# Replacements in a minibinder for a DUF3168 domain-containing protein

The target is a DUF3168 domain-containing protein from Bacillota.

Target sequence: MLDVKTWLETTGLDVGYVSFESPPPLPYIVYMEDVDCFGSDFSNDLVDRSFSVELYSRKPGSNAENLIEALLDEKAFNYTKNTMWLSSERCHMTVYNFTFTERK

Starting binder sequence: MEELERIKERARRIVARVRRRYRRSGSMEVRFILRQVKNDYRFIAKLYAFAAAGEVPLDDAIREAREYLDRIERLAR

Predicted complex (target, then binder):
């Protein structure tokens, strides 16, 4: 199964699962995973691994976005991309949502 | 915040319904729908969390969450 944390860390950015207790300097990544396990016609277990990858950055359209998108594009993952401005944090949060299937 | 919570909860219930539909059928079409509604729900949940924290304006969060819920409802029929 793909080690998503290590895969995201190849961007060179700090990566935290769900949260950081103390956020590192911008930019950084926080991600979350949701899994659905399903039986197949052959009794082999398949999993759909769904991710939200959150990039926190000072500026939108950053090099960090290009790095994450290159990883997603190399895997040919279909993803959605949305950006929010976080007023008290004074930063942008860009969320990539995608799902892929793996065999357990 | 009550409006946004209702939107999030409705989206969650639709995802649960589509998940049950997939488990019964094994349909590739339903599997694709499940992926899409899960992604949209996760964004609604994030809008709720950030609005509750005062990071995004509540009215903006409600407007966007309604758009995503509308899409979820169309996908889920």
């Amino acid at each position: 199964m793909l080690d998503v944390k290590t895969w995201l860390e190849t961007t060179g950015l700090d990566v935290g699962y769900v949260s950081f207790e103390s956020p590192p300097p911008l930019p950084y990544i926080v991600y979350m995973e949701d899994v659905d396990c399903f039986g197949s016609d052959f009794s082999n277990d398949l999993v759909d691994r769904s991710f939200s990858v959150e990039l926190y950055s000072r500026k939108p359209g950053s090099n960090a976005e290009n790095l994450i998108e290159a990883l997603l594009d190399e895997k040919a993952f279909n993803y959605t991309k949305n950006t929010m401005w976080l007023s008290s944090e004074r930063c942008h949060m860009t969320v990539y949502n995608f799902t892929f299937t793996e065999r357990k | 915040m009550e409006e946004l919570e209702r939107i999030k909860e409705r989206a969650r219930r639709i995802v649960a319904r589509v998940r049950r539909r997939y488990r019964r059928s094994g349909s590739m079409e339903v599997r694709f729908i499940l992926r899409q509604v899960k992604n949209d729900y996760r964004f609604i949940a994030k809008l709720y969390a950030f609005a509750a924290a005062g990071e995004v304006p509540l009215d903006d969060a409600i407007r966007e969450a309604r758009e995503y819920l509308d899409r979820i409802e169309r996908l889920a029929r």

All structures are computed, and each binding change reflects how a prediction model scores the variant's interface, not a measurement.

## Helix 2 against the target strands

Round 1 changes binder arginine 35 to histidine. In the starting design, the initial reference, this arginine forms a salt bridge with target Asp48, packs against Thr99 and hydrogen-bonds to Thr101. The variant is a poorer predicted binder and cannot be placed reliably on the target. The shorter, mostly neutral histidine may be unable to hold those contacts in this setting.

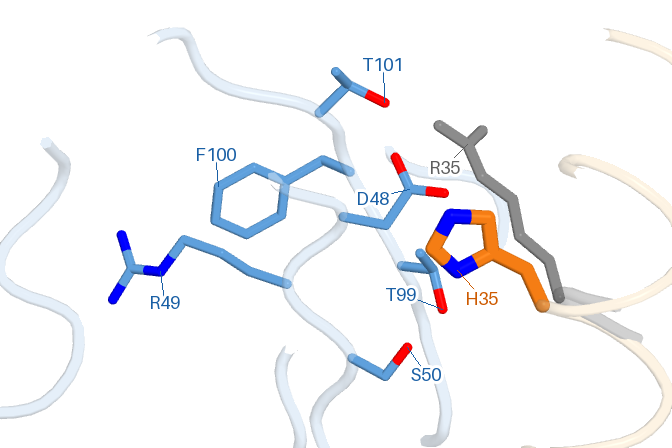
Arginine 35 to histidine, overlaid on the reference pose near target Asp48, Thr99 and Thr101, with the old side chain gray, the new one orange and target residues blue. Throughout, dashed lines are the polar contacts of just the one model drawn; the text goes by what most predictions agree on, which may be fewer bonds.

Round 2 changes binder arginine 42 to asparagine, removing a side chain that hydrogen-bonds to target Ser52 and the backbone of Met32. Predicted affinity is lower, and the binding position is again uncertain. Asparagine probably lacks the reach for these bonds, on which the starting design may depend.

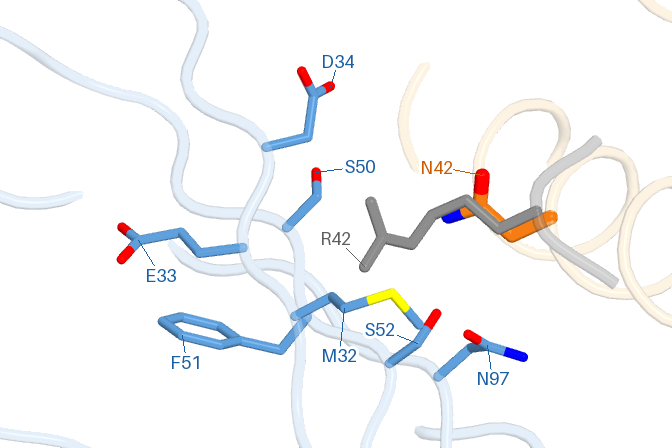
Arginine 42 to asparagine, with target Met32, Asp34 and Ser52.

## The binder loop and flanking helices

In round 3, binder valine 56 to isoleucine alters a loop residue that only grazes target Met84, Trp85 and Leu86. The score is essentially unchanged, and the reference stands. Isoleucine also brushes target Ser87, while binder Glu55 loses a hydrogen bond to that residue's backbone. The extra carbon apparently finds little to pack against.

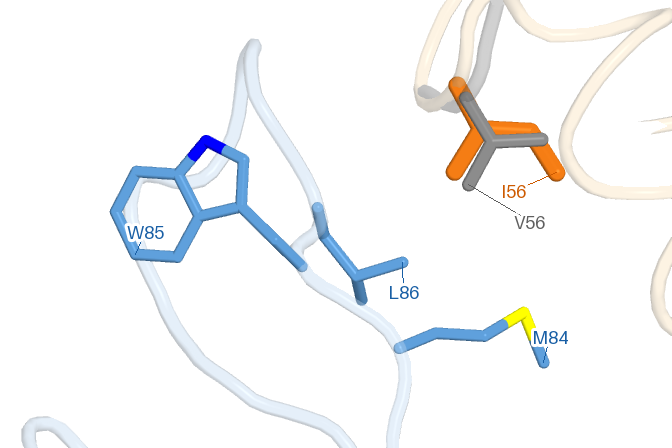
Valine 56 to isoleucine, with target Met84, Trp85 and Leu86.

Round 4 combines three binder replacements: arginine 19 to lysine, arginine 35 to histidine and glutamate 55 to arginine. Arg19, on helix 1, pairs with target Asp34 and Asp36, and Arg35 with Asp48. Glu55 packs on target Leu86 and hydrogen-bonds along Ser87 to Glu89, close to the latter's like charge.

The combination is predicted to strengthen binding and becomes the reference. Lys19 keeps the Asp36 salt bridge, His35 hydrogen-bonds to Asp48, and Arg55 forms a salt bridge with Glu89. Binder Asn39 also gains a hydrogen bond to target Thr99. Turning repulsion into attraction at position 55 is a plausible cause, but no replacement can be credited separately. His35, unfavorable alone, is at least tolerated in this company.

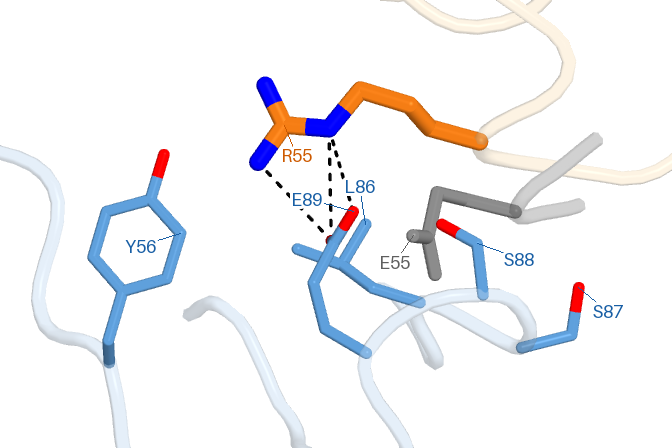
Glutamate 55 to arginine, with target Leu86, Ser87 and Glu89.

Round 5 changes binder phenylalanine 32 to leucine, at a helix 2 position in faint contact with target Asn78. Predicted affinity stays about level, so the replacement is not kept. Leucine makes no lasting target contact, suggesting that the ring contributes little.

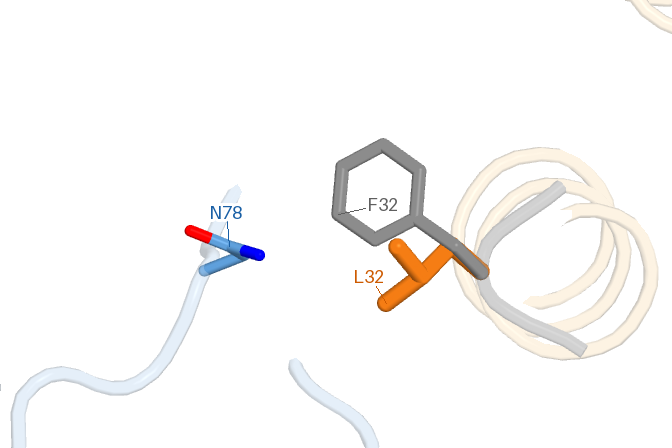
Phenylalanine 32 to leucine, with target Asn78.

Round 6 takes binder arginine 55 to glutamine. The arginine packs on target Leu86, pairs with Glu89 and shares a backbone hydrogen bond with Ser87. This variant is inferior by the score. Only the backbone bond survives, and binder Arg42 loses contacts with target Ser50 to Ser52. A shorter, neutral side chain seems unable to secure this edge of the interface.

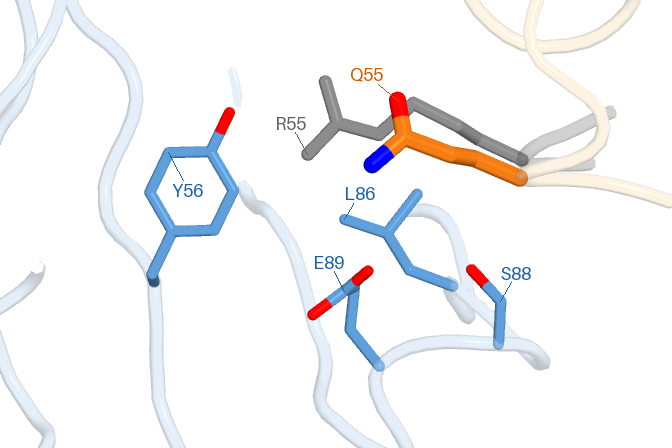
Arginine 55 to glutamine, with target Leu86 and Glu89.

## Around target Met84 and Leu86

Round 7 changes binder leucine 47 to arginine, where helix 2 rests on target Met84. The result is a much poorer predicted binder with no dependable docking arrangement. A long, charged side chain is probably costly to bury against the nonpolar methionine.

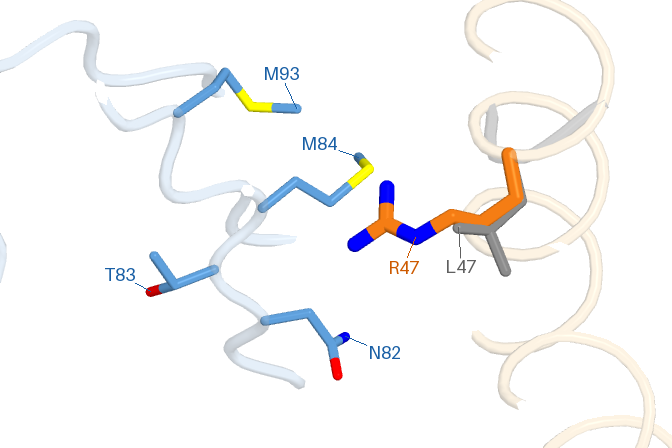
Leucine 47 to arginine, overlaid on the reference pose near target Met84 and Met93.

Round 8 changes binder arginine 55 to alanine, trimming the side chain that meets target Leu86 and Glu89. Predicted affinity is far lower, and the model settles on no clear pose. Alanine has neither charge nor length, and its larger penalty relative to glutamine suggests that length matters too.

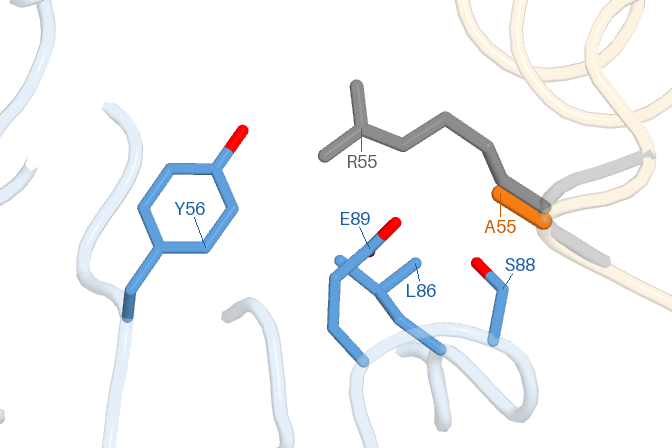
Arginine 55 to alanine, overlaid on the reference pose near target Leu86 and Glu89.

## The polar face of helix 2

Round 9 changes binder arginine 31 to leucine. The arginine packs on target Phe38 and Thr101, hydrogen-bonds to Thr101 and forms a salt bridge with Asp48. The variant is far superior by the score and takes over as the reference. Leucine only skims Asp48 and Thr101, so the contacts do not explain the gain. The arginine may have cost more in lost hydration and flexibility than its bonds repaid.

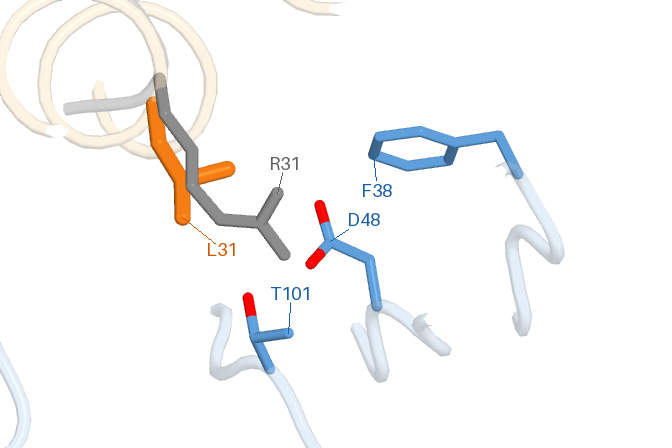
Arginine 31 to leucine, with target Phe38, Asp48 and Thr101.

In round 10, binder lysine 38 to glutamate reverses a charge paired with both target Asp36 and Asp48. This is predicted to weaken binding greatly. Glutamate packs on target Phe38 but forms neither salt bridge. Binder Lys19 also loses its link to Asp36, and His35 some of its packing. Repulsion from the two aspartates is the likely cause.

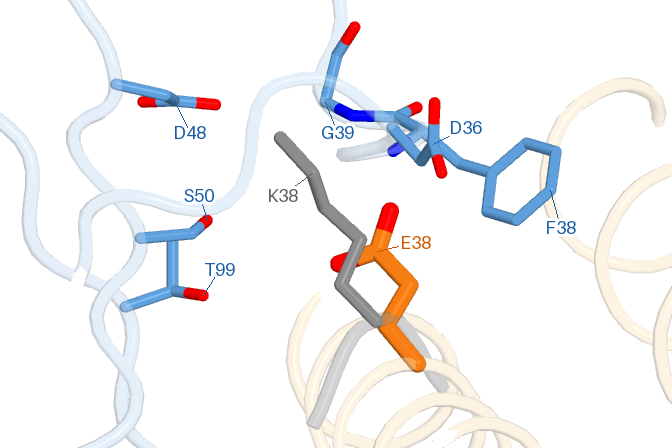
Lysine 38 to glutamate, with target Asp36, Phe38 and Asp48.

Round 11 applies binder arginine 42 to asparagine to the current reference. Here the arginine pairs with target Asp34, packs on Ser50 and Phe51, and hydrogen-bonds to Ser52. The variant is a better predicted binder and is carried forward. Asparagine lightly touches target Ser50, Ser52 and Asn97, while binder Arg55 gains a hydrogen bond to target Tyr56. The contrast with round 2 suggests that the intervening replacements make the arginine dispensable, perhaps letting a smaller residue ease the fit.

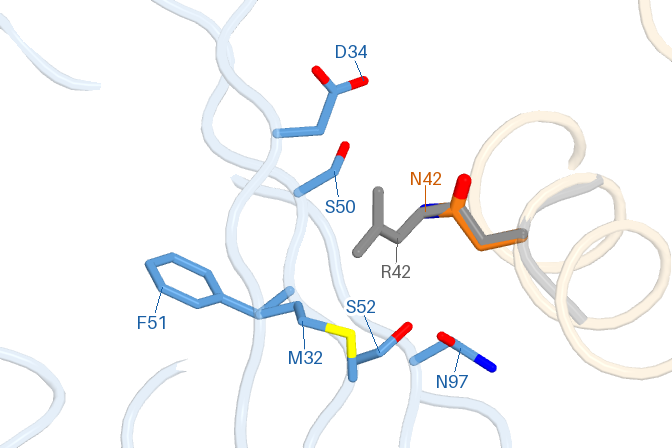
Arginine 42 to asparagine, with target Ser50, Ser52 and Asn97.

Round 12 changes binder asparagine 39 to leucine. The asparagine lies against target Asn97 and Phe98 and hydrogen-bonds to both the side chain and backbone of Thr99. By the score, the variant is markedly inferior. Leucine retains the packing but loses both bonds, and binder His35 and Arg55 shed contacts as well. The amide probably matters because it satisfies polar groups on the target strand.

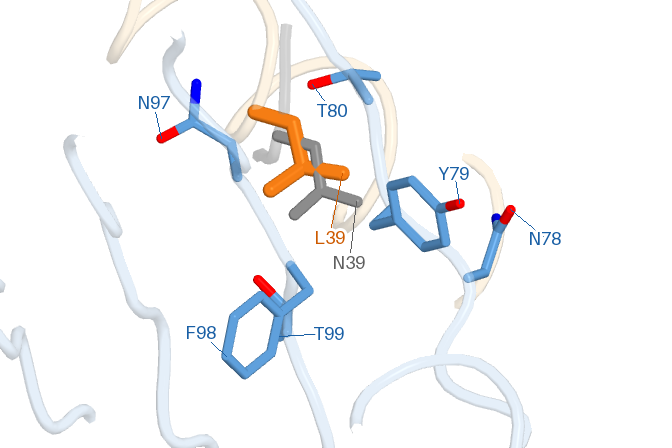
Asparagine 39 to leucine, with target Asn97, Phe98 and Thr99.

## Along the length of helix 2

Round 13 changes binder lysine 46 to proline, at a position that packs on target Glu54 and forms a salt bridge with it. Predicted affinity falls steeply, and no trustworthy pose emerges. Proline removes the charge and cannot donate a backbone hydrogen bond, so it probably disturbs the helix too.

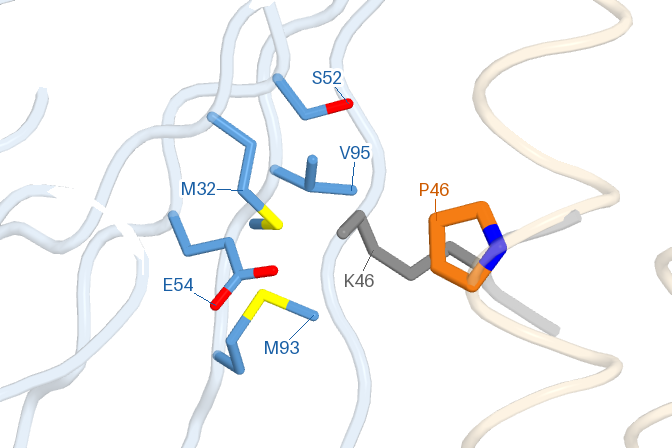
Lysine 46 to proline, overlaid on the reference pose near target Ser52, Glu54 and Val95.

Round 14 changes binder glutamine 36 to leucine, at a position without persistent target contact. The replacement is predicted to strengthen binding and joins the reference. Leucine likewise stays clear of the target, although binder Lys46 gains a hydrogen bond to target Ser52. The contacts offer little explanation, but leucine may stabilize the binder's own helix.

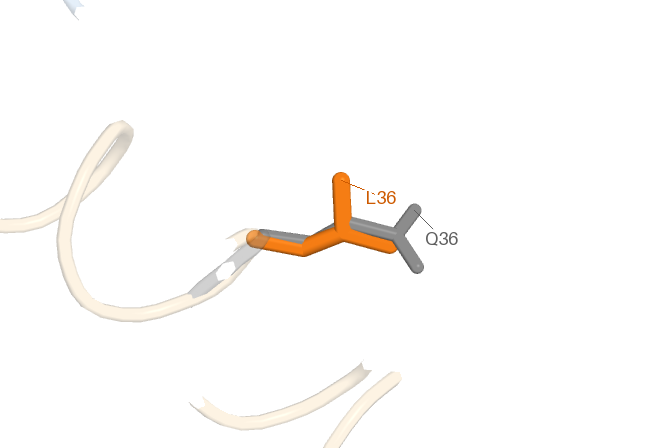
Glutamine 36 to leucine, with no target residue near enough to be drawn.

Round 15 combines binder phenylalanine 43 to valine, lysine 46 to alanine and phenylalanine 50 to leucine. Phe43 packs on target Asn82, Met84 and Val95, Lys46 meets Ser52, Glu54 and Val95, and Phe50 covers Leu86 and Met93. The variant is a far poorer predicted binder whose placement is unresolved. Shrinking all three likely strips away nonpolar packing along with a salt bridge, though their individual shares are unknown.

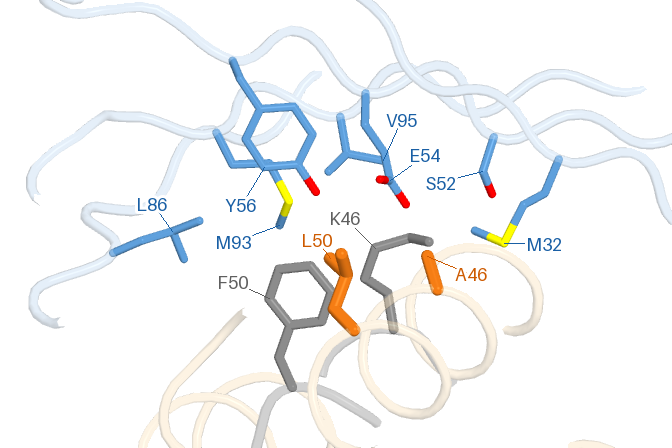
Lysine 46 to alanine and phenylalanine 50 to leucine, with target Glu54, Leu86, Met93 and Val95.

Round 16 combines binder phenylalanine 32 to tyrosine, leucine 34 to methionine and phenylalanine 50 to histidine. The old residues respectively graze target Asn78, pack on Phe38, and rest on Leu86 and Met93. Predicted affinity is much lower. Tyr32 still grazes Asn78, while Met34 leaves Phe38 and just reaches Asp48. His50 keeps Met93 and hydrogen-bonds to Glu54, but loses Leu86. Reduced nonpolar packing at positions 34 and 50 may be responsible, although neither is tested alone.

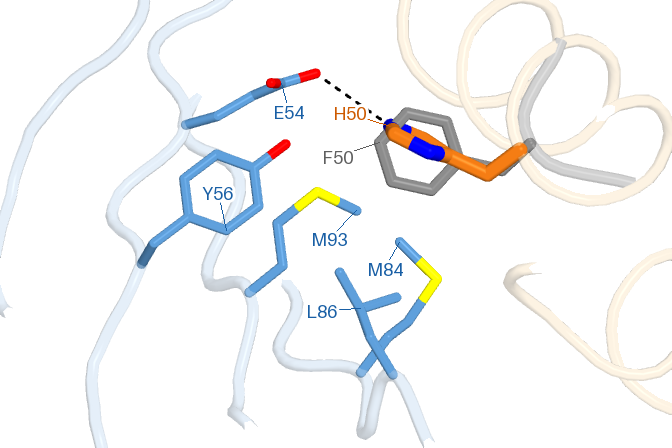
Phenylalanine 50 to histidine, with target Glu54, Leu86 and Met93.

## The resulting interface

The best design overall comes from round 14 and carries Lys19, Leu31, His35, Leu36, Asn42 and Arg55. Its interface is modelled with confidence, and its predicted affinity is far higher than that of the starting design.

Final binder sequence: MEELERIKERARRIVARVKRRYRRSGSMEVLFILHLVKNDYNFIAKLYAFAAAGRVPLDDAIREAREYLDRIERLAR

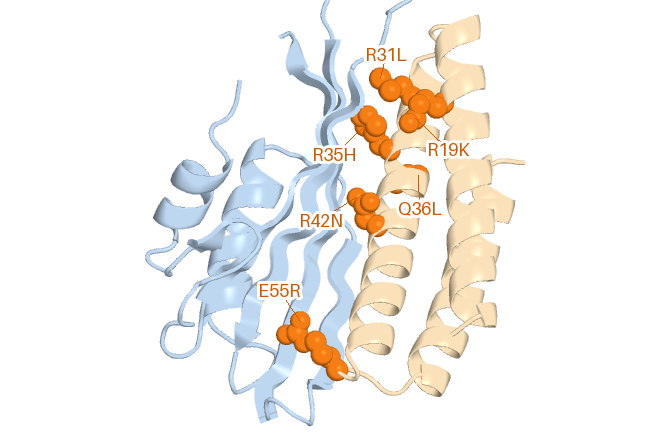
The whole final complex, with the target pale blue, the binder pale orange and side chains that differ from the start as orange spheres.

The predictions favor an unbroken helix 2 laid across the target's strands, with positive charges aimed at specific acidic residues. Binder Lys38 faces target Asp36 and Asp48, Lys19 faces Asp36, Lys46 faces Glu54, and the loop's long Arg55 reaches Glu89. Between them, the interface suits compact polar side chains, particularly binder Asn39 against target Thr99, alongside His35 and Asn42.

The nonpolar patch of target Met84, Leu86, Met93 and Val95 appears to want large hydrophobic partners, such as binder Phe43 and Phe50, with leucine at 47. Binder Tyr22 and Leu34 cover target Phe38. Leucine is also favored at binder positions 31 and 36, despite little or no target contact.

The predictions disfavor an acidic residue at binder position 38, leucine at 39, proline at 46, arginine at 47 and shorter neutral residues at 55. Not every salt bridge is worth keeping, as positions 31 and 42 show. Because the replacements at 35 and 42 fare differently in different backgrounds, a discarded replacement can merit another test once the rest of the binder has changed.